User: The target is the phage gp6-like head-tail connector protein from Treponema.

Target sequence: MAYITPEDLKKFSDKFPSDESLLQNYCDSAEKIIEDYLGYSPESQNYETSARGINSHFFPLEAKPVTEITSVTQDGETVDLSQIRVVKNTNYIAFDDDSKFLDGVKYTVNYTAGFSTVPAPIVTAALQIASLLWESAGGNVSVTSTSYLDSASRTFQSFKPDRFLEPNIGKYKLAKVDY

Starting binder: SKVEKIEKYLKKKDPSIAKMFLEFYEKYKIIPKKVLEIVDNEDLTDEDVEEILHQLLVSDKKLRELQ

Predicted complex (target, then binder):
């Protein structure tokens, strides 16, 4: 599901054409740019994360905020969910008794994460990006080809969108996992 | 000491993070630079907590491979 639509975009600016069929592509591209910046899709959905422990008290998940842990297994054996807590407002889980995620043991976590209502700063940023992509692709000229959108998207990304996005939505970025 | 000061700040937010920090320090005898910078600013936010967890976990993973 998308969190911005051509209708939202038309309400955001009255410079758009009446033909909405092409505007969806701009909305989709803007959302992908936001997701690349955040490191995850901000819309609430189900996830499964599997990784081996490294003898650490905390285990990173791949999206936030975590709203529900559905199951946890360790090497295929079920872990009682009463033993698992989410570290408040992060993408990490821990055992309630401070046990460690054991070295070499494969943990599989099924969970729900993301926003049921995408925060307004994210929505506004996505609409701004969609508008900029439209303007870069030639504005109200008949933009009938995805090749114009692809070119505009590459041009926008070359301007280092992180600097553009950080002031308003930087707090929603997932903490990076360096490999 | 600086280690005790950092442990005290982290304990206010989450005792398990403070424990992880002390174990990290005892094992490697270093404090990640980013953790020092965050704690020196006081009044830790939820975003600061997440970054500290990330830095300790990533640093521990890298240092384990070297030792």
């Amino acid at each position: 599901m998308a969190y911005i639509t051509p209708e939202d975009l038309k309400k955001f600016s009255d410079k758009f054409p009446s033909d909405e069929s092409l505007l969806q592509n701009y909305c989709d591209s803007a959302e992908k740019i936001i997701e690349d910046y955040l490191g995850y899709s901000p819309e609430s959905q189900n996830y499964e994360t599997s990784a081996r422990g490294i003898n650490s008290h905390f285990f990173p998940l791949e999206a936030k905020p975590v709203t529900e842990i559905t199951s946890v297994t360790q090497d295929g054996e079920t872990v009682d969910l009463s033993q698992i807590r989410v570290v408040k407002n992060t993408n990490y889980i821990a055992f309630d008794d401070d046990s460690k995620f054991l070295d070499g043991v494969k943990y599989t976590v099924n969970y729900t994460a993301g926003f049921s209502t995408v925060p307004a700063p994210i929505v506004t940023a996505a609409l701004q990006i969609a508008s900029l992509l439209w303007e870069s692709a030639g504005g109200n000229v008949s933009v009938t080809s995805t090749s114009y959108l692809d070119s505009a998207s590459r041009t926008f990304q070359s301007f280092k969108p992180d600097r553009f996005l950080e002031p308003n939505i930087g707090k929603y970025k997932l903490a990076k996992v360096d490999y | 000491s600086k280690v005790e000061k950092i442990e005290k700040y982290l304990k206010k937010k989450d005792p398990s993070i403070a424990k992880m920090f002390l174990e990290f320090y005892e094992k490697y005898k270093i404090i990640p630079k980013k953790v020092l910078e965050i704690v020196d600013n006081e009044d830790l936010t939820d975003e600061d907590v997440e970054e500290i967890l990330h830095q300790l976990l990533v640093s521990d993973k890298k240092l384990r491979e070297l030792q």

Expert: Every structure and binding outcome here comes from computational prediction, not measurement.

User: What does His54Asp/Lys62Arg in the binder do to the strength of the complex?

Expert: It is predicted to strengthen it, so this candidate becomes the current lead. In the binder's fourth helix, His54 lies against target Ala175, Lys176 and Val177, hydrogen-bonding to the Lys176 backbone. The shorter Asp keeps Ala175 and bonds to target Tyr92. Binder Lys61 gains a bond to the target's Asp178 backbone, while binder Glu47 leaves target Lys171. Neither residue at 62 makes lasting contact, though this pair alone cannot apportion credit.

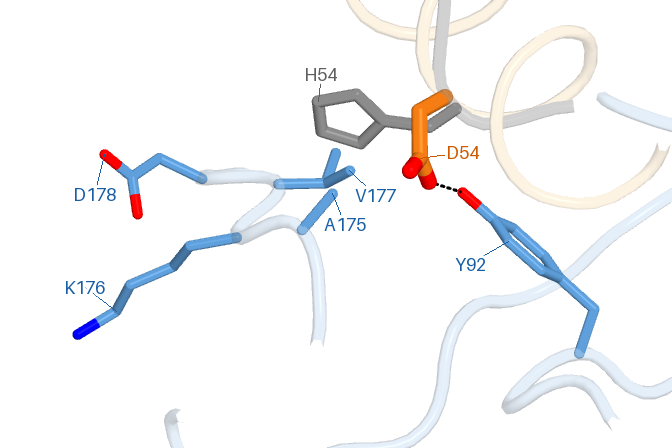
His54Asp, with the old side chain gray, the new one orange, and target residues including Tyr92 and Ala175 blue. Only one of the repeated predictions is pictured each time, with dashes for its possible hydrogen bonds; the text counts only contacts that most of the models share.

User: Give me a call on Ile17Ala/Glu23Arg: keep, cut, or indifferent?

Expert: Cut; predicted binding is far worse, with no reliable placement of the binder. In its second helix, Ile17 rests on target Phe58, and Glu23 touches target His57 and pairs with Lys100. Alanine offers less hydrophobic surface and arginine brings like charges together, so either could be responsible.

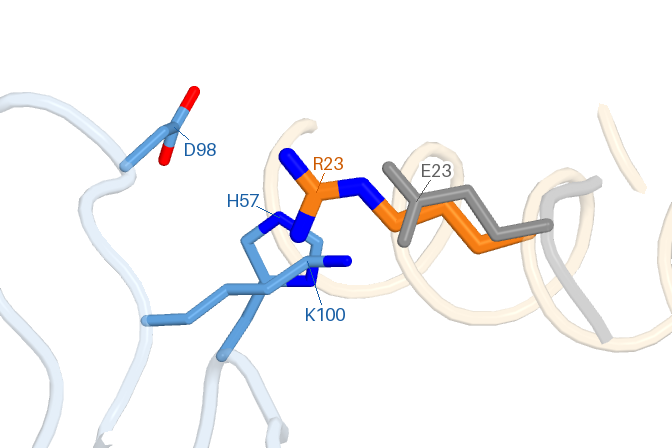
Glu23Arg, overlaid on the earlier pose, near target His57, Asp98 and Lys100.

User: Could Glu50Val boost the binder's affinity?

Expert: No, it is predicted to reduce binding. Glu50, in the fourth helix, touches target Thr90 and forms a salt bridge with target Lys64. With valine, the binder adopts a different pose, placing this residue against target Phe58, Thr90 and Tyr92. I infer that the original site favors a longer, polar side chain.

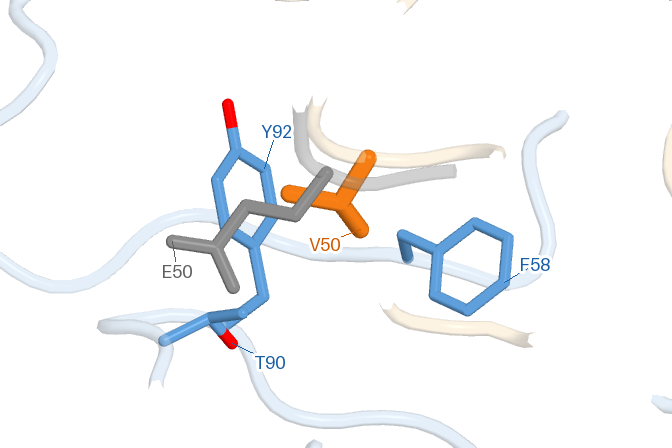
Glu50Val, with the old binder overlaid on the new pose, beside target Phe58, Thr90 and Tyr92.

User: How does Met20Phe/Glu47Ile compare with the current lead in affinity?

Expert: It falls far short in the prediction, and its docking is uncertain. The binder's flexible Met20 lies on target Phe58, where a rigid ring may fit poorly. Binder Glu47 has no persistent contact in the current lead, but its replacement could also contribute.

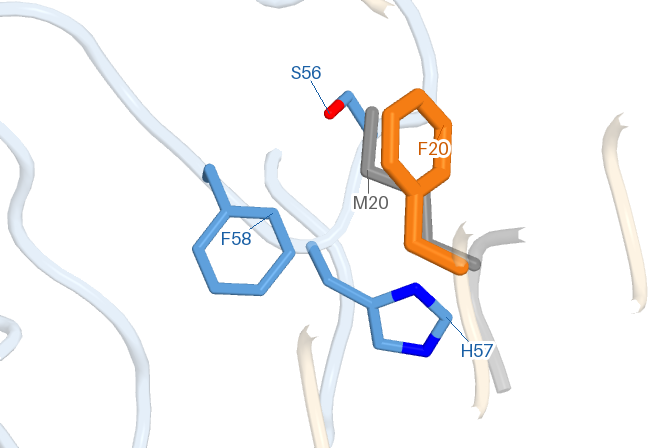
Met20Phe beside target Ser56, His57 and Phe58.

User: Where does Glu23Gln/Asp46Thr land relative to the current lead?

Expert: Far below it in predicted binding, without a dependable pose. Glutamine removes the charge that binder Glu23 offers target Lys100. Binder Asp46, in the fourth helix, hydrogen-bonds to target Asn89, and branched threonine may not reproduce that geometry. The two effects cannot be separated.

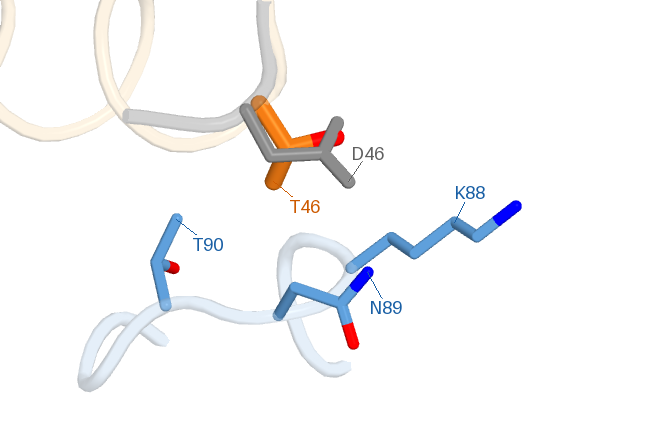
Asp46Thr, overlaid on the earlier pose, near target Lys88, Asn89 and Thr90.

User: What does Glu50Arg/Arg64Ile do to the complex?

Expert: It is predicted to weaken it greatly, leaving the binding mode unresolved. Arginine at binder position 50 would put a positive charge near target Lys64. The binder's own Arg64, late in the fourth helix, bonds to the target's Ile54 backbone and pairs with target Asp103. Isoleucine can do neither.

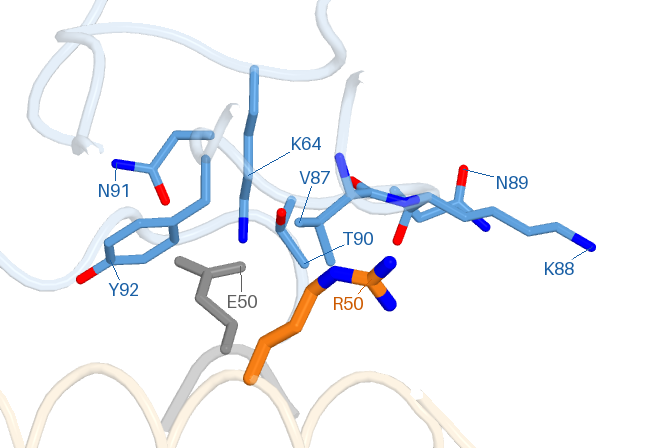
Glu50Arg, overlaid on the earlier pose, near target Lys64 and the stretch from Val87 to Tyr92.

User: Keep, cut, or indifferent on Glu23Met/Glu50Asp?

Expert: Cut; modelled binding drops sharply and no convincing pose emerges. Methionine cannot replace binder Glu23's salt bridge with target Lys100. Aspartate keeps the charge at 50 but is one carbon shorter, perhaps too short for the site by target Lys64 and Thr90. Either change could account for the loss.

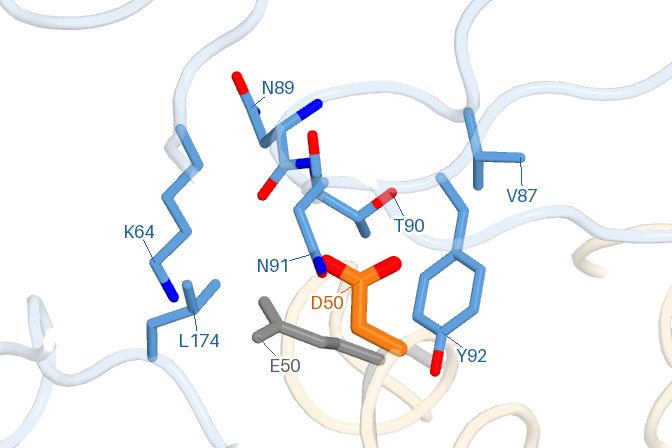
Glu50Asp, overlaid on the earlier pose, near target Lys64, Thr90 and Asn91.

User: Could Glu50Ile/Leu53Glu improve affinity?

Expert: No, it is predicted to reduce binding severely, and the binder's position becomes unclear. Its Leu53 sits against the target's Phe58 and Tyr92 rings, where burying a carboxylate is probably costly. Isoleucine at 50 also removes the polar group facing target Lys64, so both positions receive seemingly unsuitable chemistry.

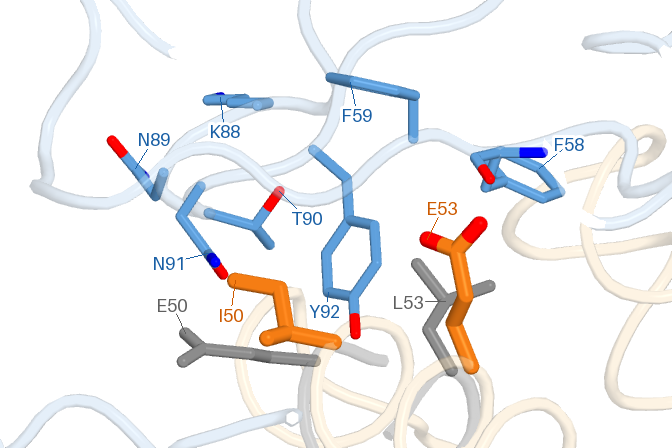
Glu50Ile/Leu53Glu, overlaid on the earlier pose, near target Phe58, Thr90 and Tyr92.

User: How does Asp14Glu/Leu53Tyr measure up to the current lead?

Expert: Its predicted affinity falls well short, with no trustworthy arrangement of the complex. Binder Asp14 pairs with target Arg85 from a loop, and a longer acid might disturb that fit. Tyrosine at 53 may be too bulky between target Phe58 and Tyr92. Neither is tested alone.

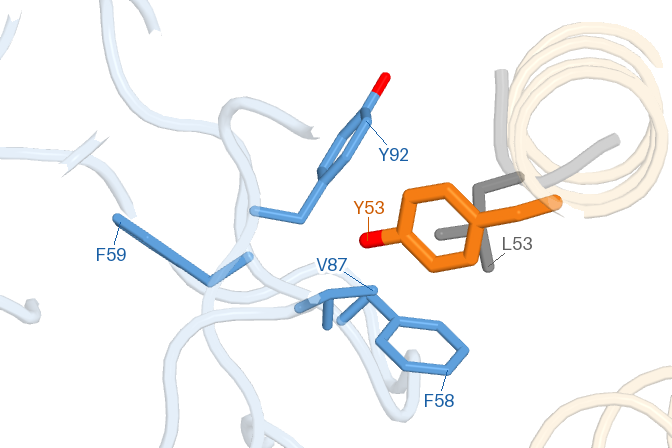
Leu53Tyr among target Phe58, Phe59, Val87 and Tyr92.

User: Where does Leu57Ser land?

Expert: Far below the current lead in the prediction, with no settled pose. Leu57, in the binder's fourth helix, nestles against target Ile54, Pro60 and Tyr92. Small, polar serine would leave that hydrophobic patch unfilled. As a single replacement, it points directly to this leucine's importance.

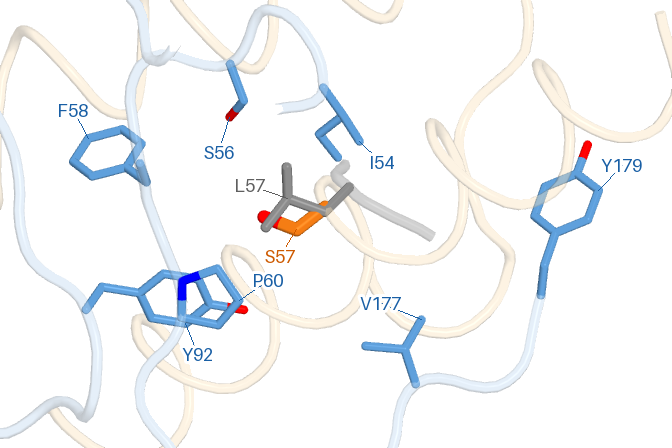
Leu57Ser near target Ile54, Pro60 and Tyr92.

User: What effect does Asp54Tyr/Val58Ile have on the strength of the complex?

Expert: A large predicted weakening, with the docking left in doubt. Binder Asp54 bonds to target Tyr92 and touches Ala175, while binder Val58 meets target Val177. Both replacements add bulk, so crowding is plausible, as is the cost of losing the aspartate's hydrogen bond.

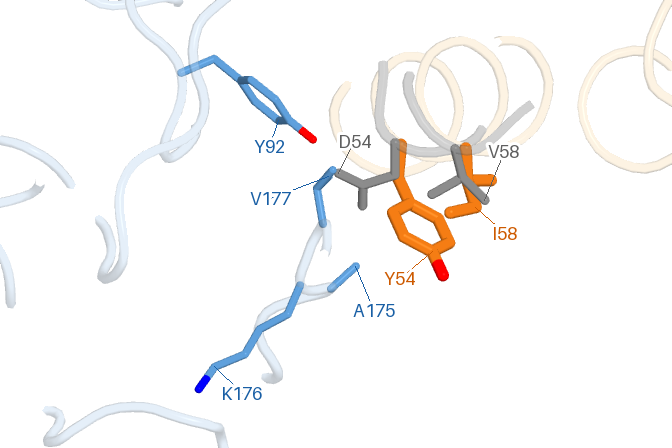
Asp54Tyr/Val58Ile beside target Tyr92, Ala175, Lys176 and Val177.

User: What is your call on Leu57Asn/Ser59Val?

Expert: Cut; computed binding is much worse, and the pose is unreliable. Asparagine is near leucine's size but polar, a poor match for target Ile54, Pro60 and Tyr92. Binder Ser59 has no regular target contact. Given the serine result at 57, losing the leucine is the likelier cause.

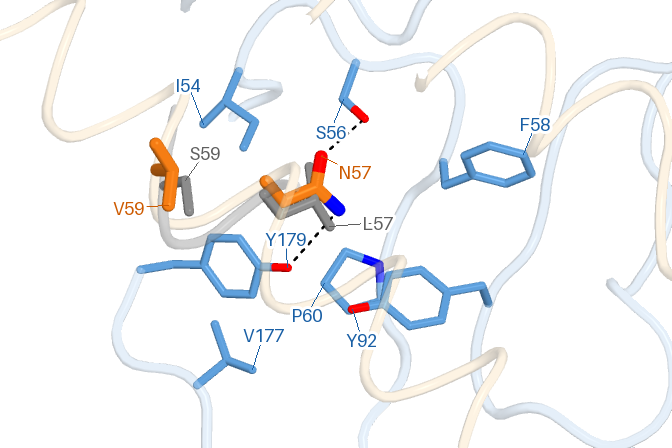
Leu57Asn/Ser59Val, with target residues including Ile54, Pro60 and Tyr92.

User: Could Asp54Asn/Asp60Glu tighten binding?

Expert: No, it is expected to loosen it. Asparagine at binder position 54 loses the hydrogen bond to target Tyr92 and only grazes that ring and target Ala175 through Val177. Binder Glu60 makes fuller contact with target Ile54 than Asp60 does. The lost bond seems the better explanation, since a neutral amide is a weaker acceptor than a carboxylate.

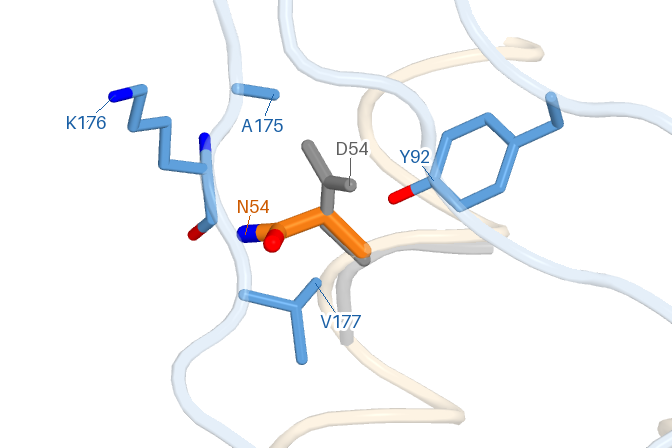
Asp54Asn beside target Tyr92, Ala175, Lys176 and Val177.

User: How does Asp54His compare with the current lead?

Expert: It falls short in predicted affinity. Histidine regains its contacts with target Ala175 through Val177, including the Lys176 backbone bond, but its bond with target Tyr92 now involves backbone. Binder Glu47 returns to target Lys171, and binder Lys61 loses target Asp178. Because binder Arg62 stays, this reversal isolates Asp54 as beneficial, probably through its side-chain bond to Tyr92.

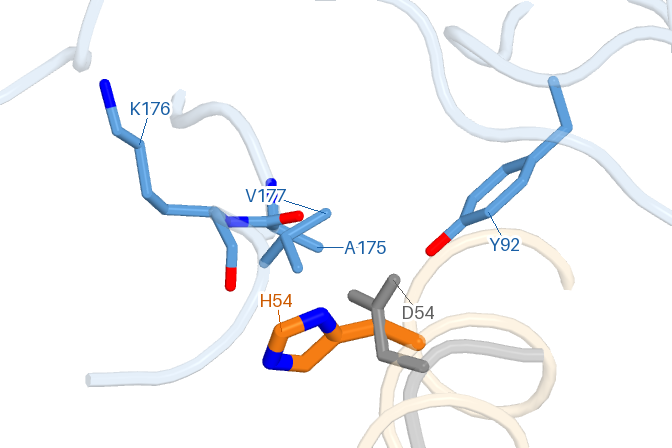
Asp54His beside target Tyr92, Ala175, Lys176 and Val177.

User: Where does Leu36Glu/Asp60Glu land against the current lead?

Expert: Above it in predicted binding, so it takes over with both replacements. Position 36, in the binder's third helix, has no sustained target contact before or after. Position 60 only brushes target Ile54 with either acid. The contacts do not explain the gain, and neither replacement can claim it alone.

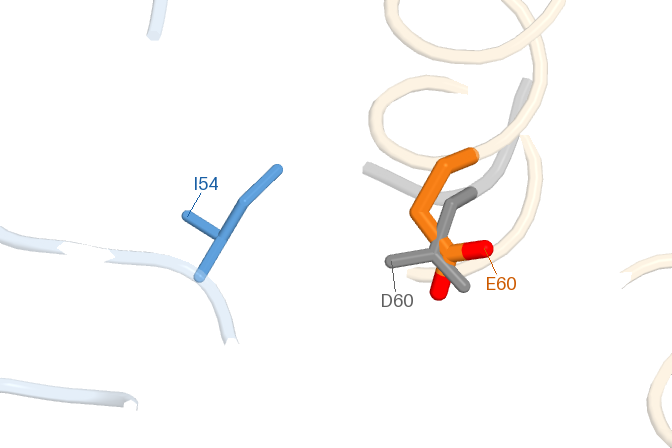
Asp60Glu next to target Ile54.

User: What does Glu50Gln do to the strength of the complex?

Expert: It is predicted to strengthen it, making this the current lead. Glutamine still touches target Lys64 and Thr90, but trades the salt bridge for hydrogen bonds to target Asn91, including its backbone. Binder Glu47 gains a salt bridge to target Lys171, while binder Asp54 and Val58 lose some packing around target Tyr92 and Val177. An amide of glutamate's length can donate bonds as well as accept them, which apparently matters more here than charge.

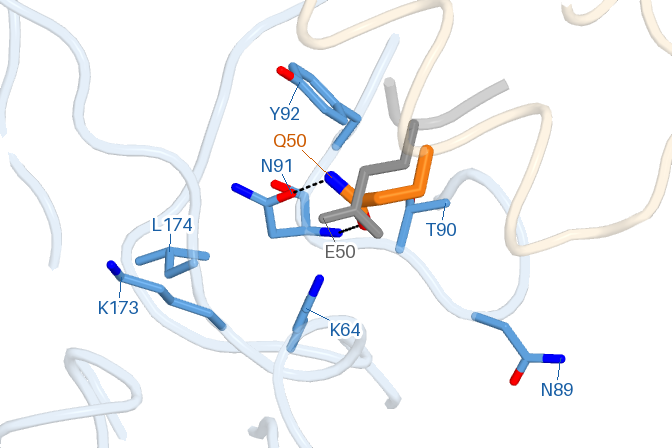
Glu50Gln near target Lys64, Thr90 and Asn91.

User: Keep, cut, or indifferent on Glu23Ala/Arg64Lys?

Expert: Cut; predicted binding worsens. Alanine loses binder Glu23's hydrogen bond to target His57 and salt bridge to Lys100. Lysine at binder position 64 keeps the charge but only skims target Ile54 and Asp103, perhaps lacking arginine's reach and multiple donors. Binder Lys61 also slips off target Ile54. Either replacement may contribute.

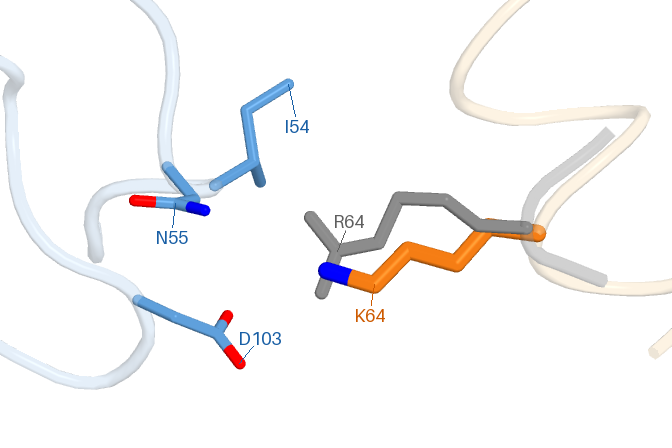
Arg64Lys near target Ile54, Asn55 and Asp103.

User: Which design is best overall?

Expert: The one carrying Leu36Glu/Glu50Gln/His54Asp/Asp60Glu/Lys62Arg. It is predicted to bind far better than the start, with a confidently modelled interface.

Final binder: SKVEKIEKYLKKKDPSIAKMFLEFYEKYKIIPKKVEEIVDNEDLTDEDVQEILDQLLVSEKRLRELQ

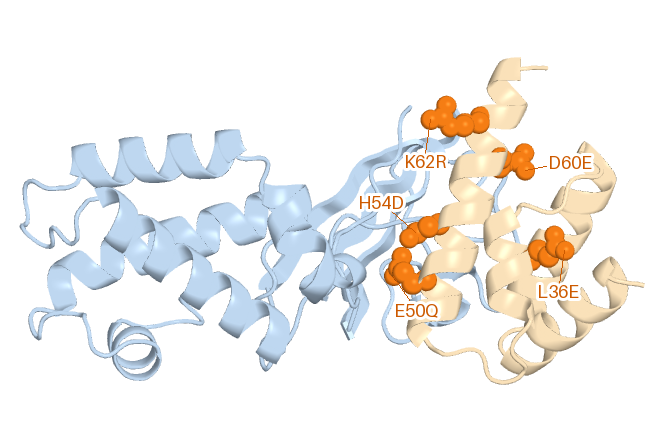
The whole final complex, with the target pale blue, the binder pale orange, and side chains that differ from the start as orange spheres.

User: What does this target want from a binder?

Expert: The predictions favor a hydrophobic center from two helices: binder Ile17, Met20 and Leu53 on target Phe58, with Leu53 also meeting Tyr92, and binder Leu57 against target Ile54, Pro60 and Tyr92.

Around it, they favor well-matched polar groups. Single replacements support a long amide at binder position 50 for target Asn91 and a short acid at 54 for target Tyr92. The model also pairs binder Asp14, Glu23, Glu47 and Arg64 with target Arg85, Lys100, Lys171 and Asp103, respectively. Binder Ser16 bonds to target Arg85 and Asp98, Lys19 pairs with target Asp98, and Asp46 bonds to target Asn89.

They disfavor polar residues at binder position 57, valine at 50 and histidine at 54. With less certainty, because the evidence comes from paired replacements, they also argue against rings at 20 or 53, charge at 53, a shorter or positive residue at 50, and giving up Glu23 or Arg64.